Biochemist: A tyrosine lies among the leucines and isoleucines on the strands of our target, an aminoglycoside phosphotransferase domain-containing protein. Facing them is a helical minibinder of 78 residues.

The target sequence is: MREAAEGSKIEGIWLNALGGLTYEIRTGGNTCFAKFSPGNPPEKEADLLMEAQRMQWAEEFINVPVVLSCEQFEEGQLMLTAALHGHSAVSELGKGNPERSAYALGHGLRQLHDLLPVDSCPFSWDLTSRVSGLPRDQQSELLSDAPSVDPVVCHGDACLPNTLLDAKGDFLGHVDMGNLGVADRWADLAIAAWSTEWNYGAGYEELVYAGYGIDPDQKKIEFYRRVRDAT

The starting binder is: GPLSPAILEEVKTFFNALMEKMKKNGIALAVAVKLVVSILKTILREYRKQGILTAEQEDGYNDYVEELLAEYKREHGL

Predicted complex (target, then binder):
Amino acid sequence: MREAAEGSKIEGIWLNALGGLTYEIRTGGNTCFAKFSPGNPPEKEADLLMEAQRMQWAEEFINVPVVLSCEQFEEGQLMLTAALHGHSAVSELGKGNPERSAYALGHGLRQLHDLLPVDSCPFSWDLTSRVSGLPRDQQSELLSDAPSVDPVVCHGDACLPNTLLDAKGDFLGHVDMGNLGVADRWADLAIAAWSTEWNYGAGYEELVYAGYGIDPDQKKIEFYRRVRDAT
Amino acid sequence: GPLSPAILEEVKTFFNALMEKMKKNGIALAVAVKLVVSILKTILREYRKQGILTAEQEDGYNDYVEELLAEYKREHGL
């Protein structure tokens, strides 16, 4: 009797702006993803060894894909992860109930911020590092305007595409954690809420805040969206 | 134990499909073979961890992946 290898196929493909490739690979009812980033090492935003370290640390506390391997070659990096069995919030299931999906985004982000321990997190997503590639006058302006930090371990790209839902439309898990690190919770929340407008249209941001259990901080929202636009 | 002809055929199918996909995406063949071998060996190791393969079977399928690599290199002048 044949088992695990039967019915395998290679589907799904995703090219990022840096020439990276993502493959969905199905083998015997299991699914994994293979990501490739060119460079030795790749640029920081595409560094898969850094992403693997973050995911491997986070998996003890939250539901994220398990890293199967991550390897540096002369030409680039290759990372394989086990897939989570869920649906992106921007899939048909997610878009079909945008109110539930926006609430699930906020709820899942609250779980991430509550469950990831700040004191033992070895990663930072601090403002100084984020703006370091900008012209010096712009760096100074953003740093001088920075509000006080209420620290959590942030996802670093907590938007709808990176939020997985179960079959009922409830929060399941997170993906794409290459920037995970300690920062103000609003560095994540400002973008999470904004992503509902990008993907669903106006009217869903309040559901993100309700799912998270927080009142909007308009000053921090404006600041962290300004940082996102500049970086 | 003995290597399954069905798994050998699937490994070959995966090798060729991955190579074709990477070629279409503009990856140089010399790079693509390295990536495909790594992907296949990682998948075979996961089957070993799940108890689907024995250590001897994993080694045998890894040897077959190396045979596919060598054949591909000869056919393409790599």
């Amino acid at each position: 009797m044949r088992e695990a290898a039967e019915g395998s196929k290679i589907e799904g493909i995703w090219l990022n702006a840096l020439g990276g490739l993502t493959y969905e690979i199905r083998t015997g009812g299991n699914t994994c993803f293979a990501k490739f980033s060119p460079g030795n090492p790749p640029e920081k935003e595409a560094d898969l060894l850094m992403e693997a370290q973050r995911m491997q640390w986070a998996e003890e506390f939250i539901n994220v894909p398990v890293v199967l391997s991550c390897e540096q070659f002369e030409e680039g990096q290759l990372m394989l992860t086990a897939a989570l069995h869920g649906h992106s919030a921007v899939s048909e299931l997610g878009k079909g109930n945008p109110e539930r999906s926006a609430y699930a985004l906020g709820h899942g982000l609250r779980q991430l911020h509550d469950l990831l321990p700040v004191d033992s997190c070895p990663f930072s997503w601090d403002l100084t590092s984020r703006v370091s590639g900008l012209p010096r006058d712009q760096q100074s302006e953003l740093l001088s305007d920075a509000p006080s930090v209420d620290p959590v371990v942030c996802h670093g790209d907590a938007c709808l595409p990176n939020t997985l839902l179960d079959a009922k439309g409830d929060f399941l898990g997170h993906v794409d954690m290459g920037n995970l690190g300690v920062a103000d919770r609003w560095a994540d929340l400002a973008i999470a809420a904004w992503s509902t407008e990008w993907n669903y249209g106006a009217g869903y941001e309040e559901l993100v805040y309700a799912g998270y259990g927080i009142d909007p901080d308009q000053k921090k929202i404006e600041f962290y969206r300004r940082v996102r636009d500049a970086t | 134990g003995p290597l399954s002809p069905a798994i050998l055929e699937e490994v070959k199918t995966f090798f060729n499909a991955l190579m074709e996909k990477m070629k279409k995406n503009g990856i140089a063949l010399a790079v693509a073979v390295k990536l495909v071998v790594s992907i296949l060996k990682t998948i075979l190791r996961e089957y070993r961890k799940q108890g689907i393969l024995t250590a001897e079977q994993e080694d045998g399928y890894n040897d077959y992946v190396e045979e596919l690599l060598a054949e591909y290199k000869r056919e393409h002048g790599l």

What are the comparisons between its mutants based on?

Structural biologist: Both the structures and the changes in binding are computed, not measured. Each mutant is made from the best design so far and compared with it.

Biochemist: Does the Lys21Gln mutant enhance binding to the target?

Structural biologist: Yes, it greatly enhances predicted binding. In the binder's first helix, lysine and glutamine both rest against that tyrosine, the target's Tyr23. The substitution shortens the side chain and removes a positive charge, but the contacts don't explain so large a gain. Gln21 is carried forward.

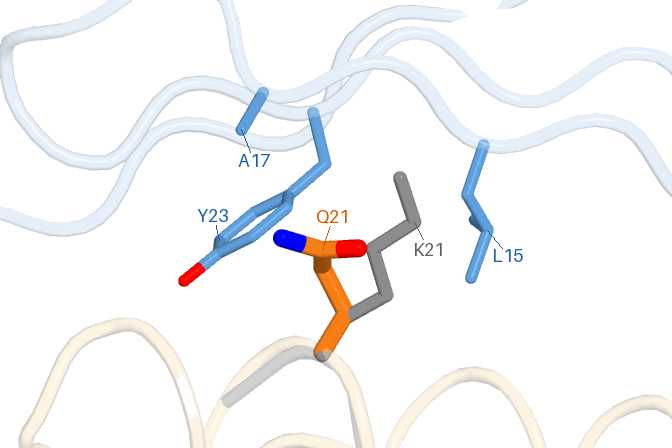
Lys21Gln, with the old binder laid onto the new pose, shows the old side chain in gray, the new in orange, and target Leu15, Ala17 and Tyr23 in blue. Only one of the repeated predictions is pictured each time, with dashes for its possible hydrogen bonds; the description keeps to bonds found in a majority of the models.

Biochemist: Is the Leu18Tyr mutant predicted to bind more strongly?

Structural biologist: No, it appears to bind far more weakly. Leu18, in the first helix, lies against the target's Leu15. Tyrosine meets target Ile10 and Ile25 instead, and the binder shifts, bringing its Gln21 to target Ile13 and its Ile43 to target Thr27. The ring may be too bulky for the original fit.

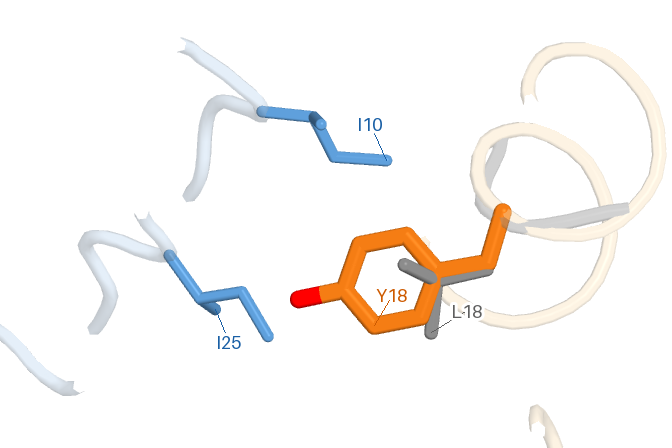
Leu18Tyr is shown near target Ile10 and Ile25, with the old binder laid onto the new pose.

Biochemist: Does Asn25Trp render the binder less effective?

Structural biologist: Yes, far less effective in the prediction. Asn25, also in the first helix, touches the target's Leu21 and Tyr23 and hydrogen-bonds to the latter. Tryptophan keeps both neighbours but loses the bond, and the binder's Gln21 comes away from that tyrosine. A small polar amide seems to suit this spot better.

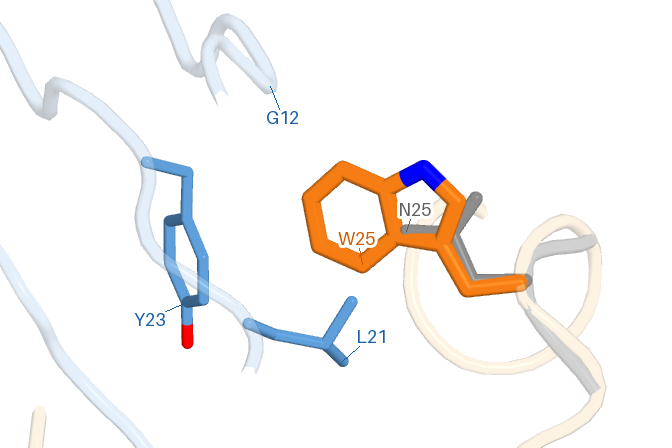
Asn25Trp is shown near target Leu21 and Tyr23, with the old binder laid onto the new pose.

Biochemist: Is the effect of Pro2Arg on affinity positive, negative, or null?

Structural biologist: Essentially null, as modelled. This position is in a loop at the binder's start, where neither side chain makes lasting contact with the target. Proline stays.

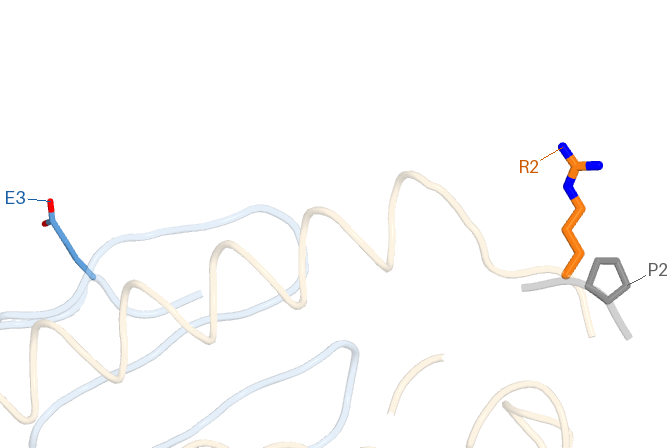
Pro2Arg is shown with target Glu3.

Biochemist: Does Ile39Leu enhance binding?

Structural biologist: No, it sharply reduces predicted binding. Ile39, in the second helix, nestles among the target's Ala34, Leu78 and Leu80. The mutant can't be placed reliably on the target, so its contacts are unknown. Leucine has the same size but branches farther from the backbone, which suggests that shape matters here.

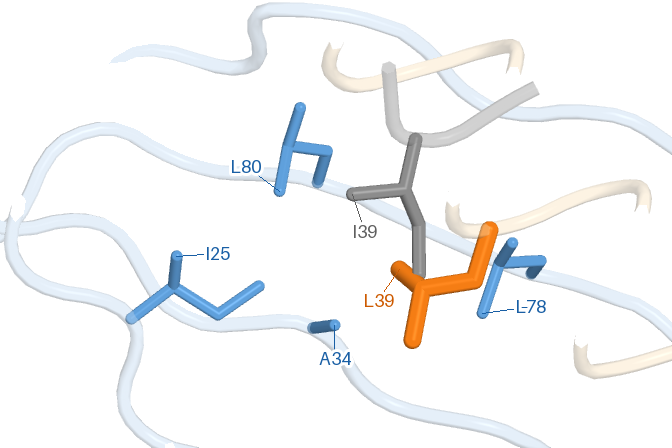
Ile39Leu is shown with target Ile25, Ala34, Leu78 and Leu80.

Biochemist: Is Glu10Leu predicted to bind more strongly?

Structural biologist: No, it is expected to bind much more weakly. Glu10, in the first helix, only grazes the target's Ile10, Glu11 and Gly12. Leucine gains a hydrophobic contact with target Ile13, so the contacts alone don't account for the loss.

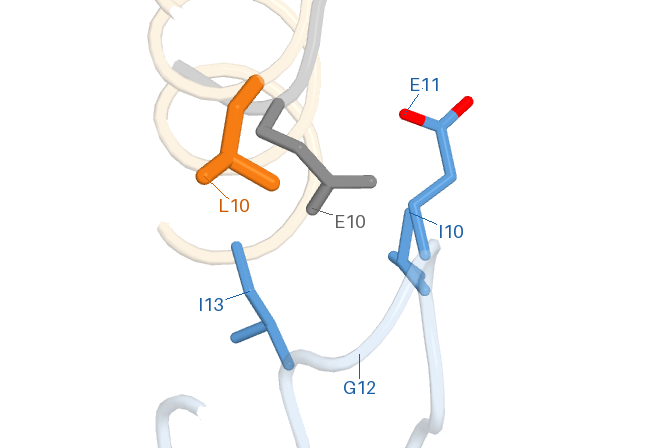
Glu10Leu is shown with target Ile10, Glu11, Gly12 and Ile13.

Biochemist: Does Ile39Tyr make the binder less effective?

Structural biologist: Yes, it is predicted to be far less effective. Tyrosine leaves the target's Ala34, Leu78 and Leu80 for its Ile25, Thr27 and Cys32, hydrogen-bonding to the threonine. The binder shifts, its Asn25 losing the bond to target Tyr23 and its Leu35 losing target Phe36. Together with the leucine result, this suggests a patch that fits isoleucine closely.

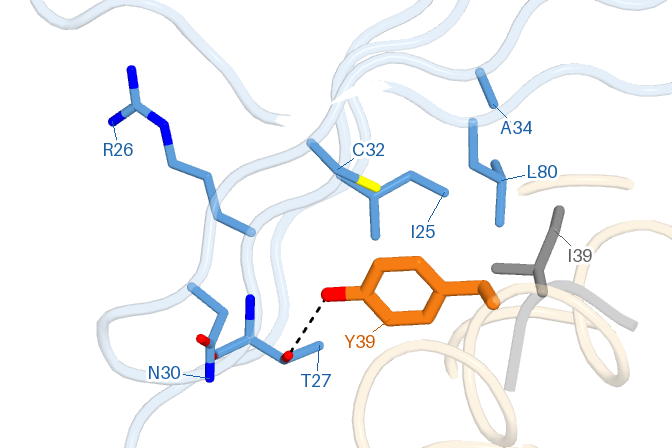
Ile39Tyr is shown with target Ile25, Thr27, Cys32, Ala34 and Leu80.

Biochemist: Is the effect of Ile27Met positive, negative, or null?

Structural biologist: About null for computed affinity. Ile27, in the loop between the binder's helices, leans on the target's Leu21. Methionine only brushes target Leu21, Tyr23 and Phe36, while binder Lys34 gains packing against target Glu75. The loop position seems to have some latitude, but isoleucine stays.

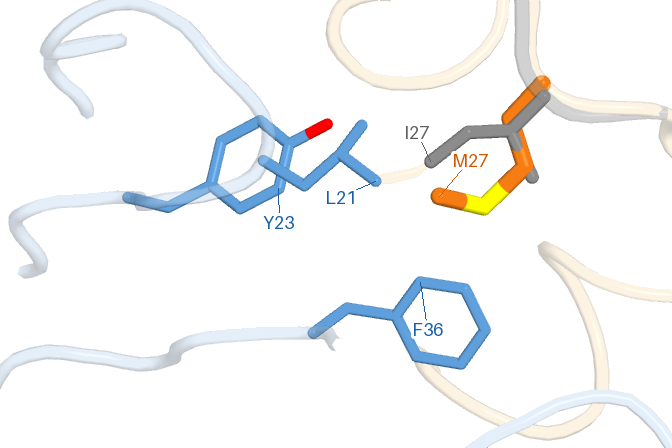
Ile27Met is shown with target Leu21, Tyr23 and Phe36.

Biochemist: Does the Glu10Val mutant enhance binding?

Structural biologist: No, modelled binding falls steeply. Valine settles against the target's Glu11 and Ile13, where glutamate hardly reaches the surface. Both hydrophobic replacements add contact yet fare badly, so glutamate's charge or polarity may matter in a way the contacts don't reveal.

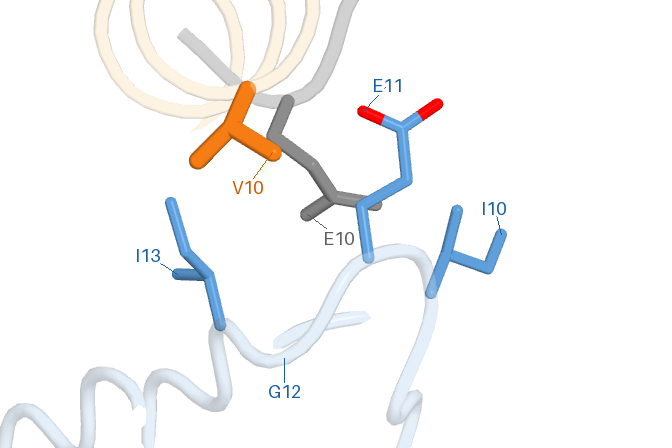
Glu10Val is shown with target Ile10, Glu11, Gly12 and Ile13.

Biochemist: Is Lys34Gln predicted to bind more strongly?

Structural biologist: No, the prediction is much weaker binding. Lys34, in the second helix, lies against the target's Phe73 and forms a salt bridge with its Glu75. Neutral glutamine keeps the ring contact but can't supply the charge pair, which probably explains the drop.

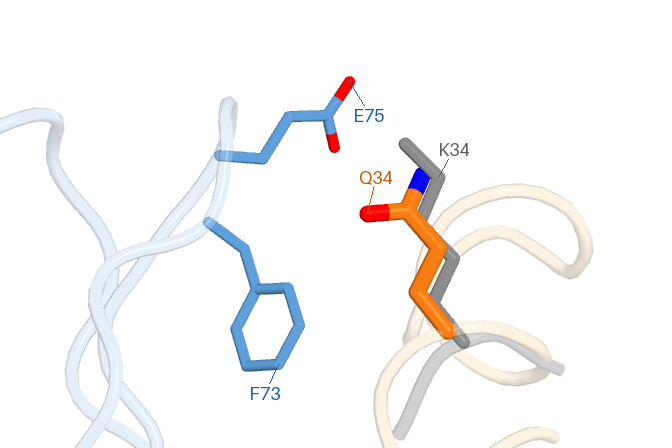
Lys34Gln is shown with target Phe73 and Glu75.

Biochemist: Does Phe14Leu render the binder less effective?

Structural biologist: No, it is predicted to be more effective. Phe14, in the first helix, contacts the target's Ile10, Ile13 and Thr27, whereas leucine contacts its Ile13 and Ile25. Binder Glu10 now reaches target Ile13 and Thr27, and binder Thr13 reaches target Ile10. The smaller side chain may let the helix settle better on the strands. Leu14 joins Gln21 in the best design so far.

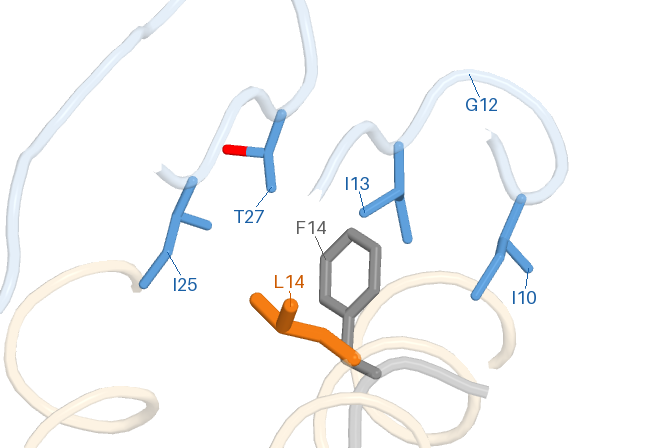
Phe14Leu is shown with target Ile10, Ile13, Ile25 and Thr27.

Biochemist: Is the effect of Met22Leu on affinity positive, negative, or null?

Structural biologist: Null, or nearly so, in the prediction. Either hydrophobic side chain reaches from the first helix to the target's Tyr23. Binder Ile27 gains contact with target Phe36, while binder Asn25 loses its packing against the tyrosine. Methionine is kept.

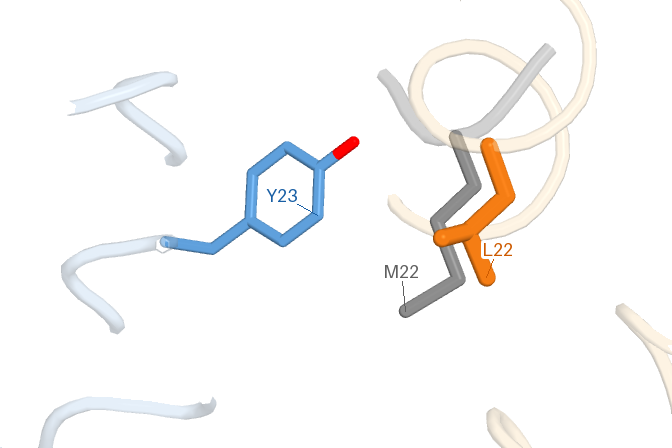
Met22Leu is shown with target Tyr23.

Biochemist: With Leu14 in the binder, does Asn25Trp enhance binding?

Structural biologist: No, it again greatly reduces predicted binding. Tryptophan touches the target's Leu15 as well as Leu21 and Tyr23, but lacks asparagine's hydrogen bond. Contacts elsewhere rearrange, with binder Ile43 leaving target Cys32. In both backgrounds, the larger surface seems a poor trade for the amide.

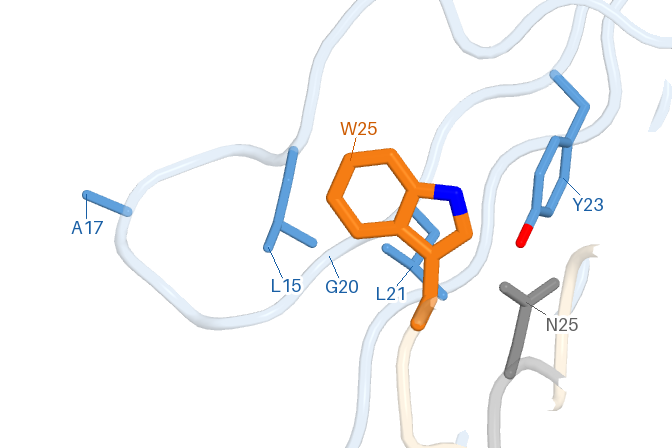
Asn25Trp is shown with target Leu15, Leu21 and Tyr23.

Biochemist: Is the Met22Asp mutant predicted to bind more strongly?

Structural biologist: No, it is expected to bind more weakly. Aspartate keeps methionine's contact with the target's Tyr23 and adds a hydrogen bond to it. But the pose moves, and binder Glu10 and Thr13 lose the contacts gained with Leu14. Since leucine is tolerated, position 22 may prefer a hydrophobic side chain to a short, charged one.

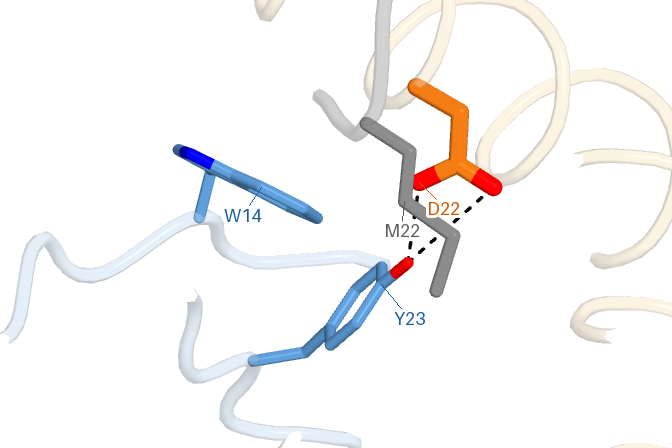
Met22Asp is shown with target Trp14 and Tyr23.

Biochemist: Does Val31Leu make the binder less effective?

Structural biologist: No, it is about equally effective as modelled. Val31, in the second helix, touches the target's Glu75, and leucine also reaches its Phe36. Other contacts come and go, with binder Leu18 gaining target Ile10 and binder Thr13 losing it, so the changes may cancel. Valine stays.

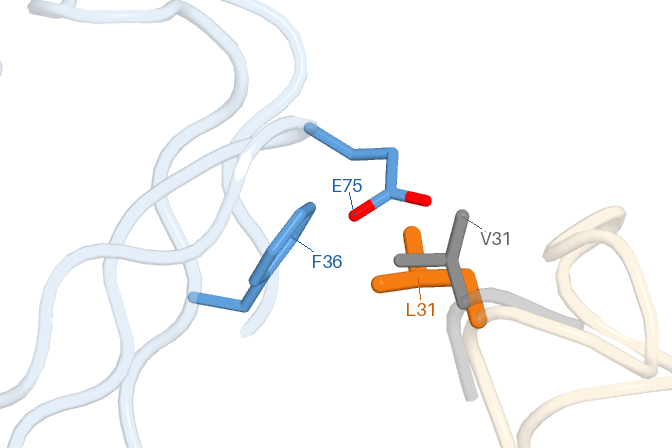
Val31Leu is shown with target Phe36 and Glu75.

Biochemist: Is the effect of Ala17Leu positive, negative, or null?

Structural biologist: Roughly null for predicted affinity. Ala17, in the first helix, skims the target's Ile10 and Leu15, and leucine similarly skims its Ile13 and Leu15. Binder Glu10 loses target Thr27. The extra bulk seems to find little to hold, and alanine remains.

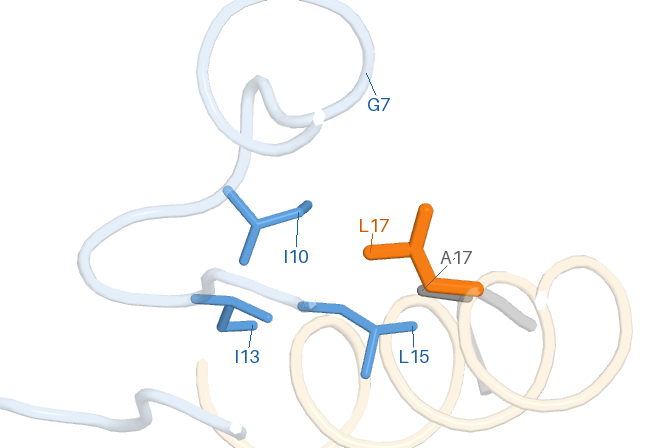
Ala17Leu is shown with target Ile10, Ile13 and Leu15.

Biochemist: Which design comes out best overall?

Structural biologist: The one carrying Lys21Gln and Phe14Leu. It is predicted to bind far better than the start, and its interface is modelled with confidence.

Its sequence is: GPLSPAILEEVKTLFNALMEQMKKNGIALAVAVKLVVSILKTILREYRKQGILTAEQEDGYNDYVEELLAEYKREHGL

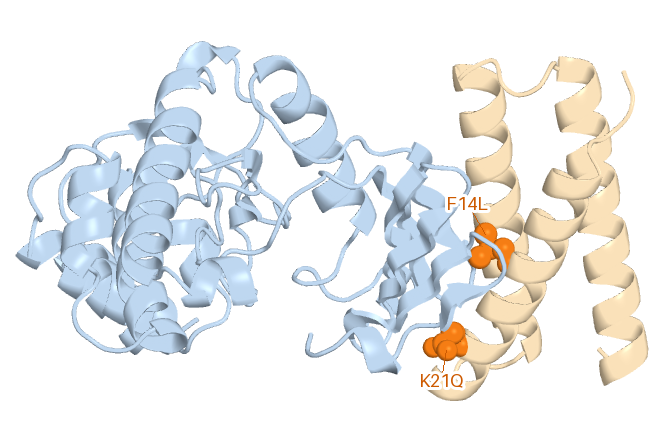
The whole final complex shows the target in pale blue and the binder in pale orange, with the Phe14Leu and Lys21Gln side chains as orange spheres.

Biochemist: So what does this target want from a binder?

Structural biologist: The predictions favor well-fitted aliphatic side chains against its strands. In the binder, that means leucine over the aromatics tried at 14 and 18, isoleucine over leucine or tyrosine at 39, and methionine or leucine at 22. Binder Leu35 also sits on this hydrophobic face, though no mutant tests it.

Around the target's Tyr23 they favor neutral amides, the binder's Gln21 and hydrogen-bonding Asn25. Opposite target Glu75 they favor the positive charge of Lys34. Binder positions 2, 17, 27 and 31 tolerate the substitutions tried without gaining from them. The predictions argue against tryptophan at 25, aspartate at 22, glutamine at 34, and leucine or valine in place of Glu10, even where these add contacts.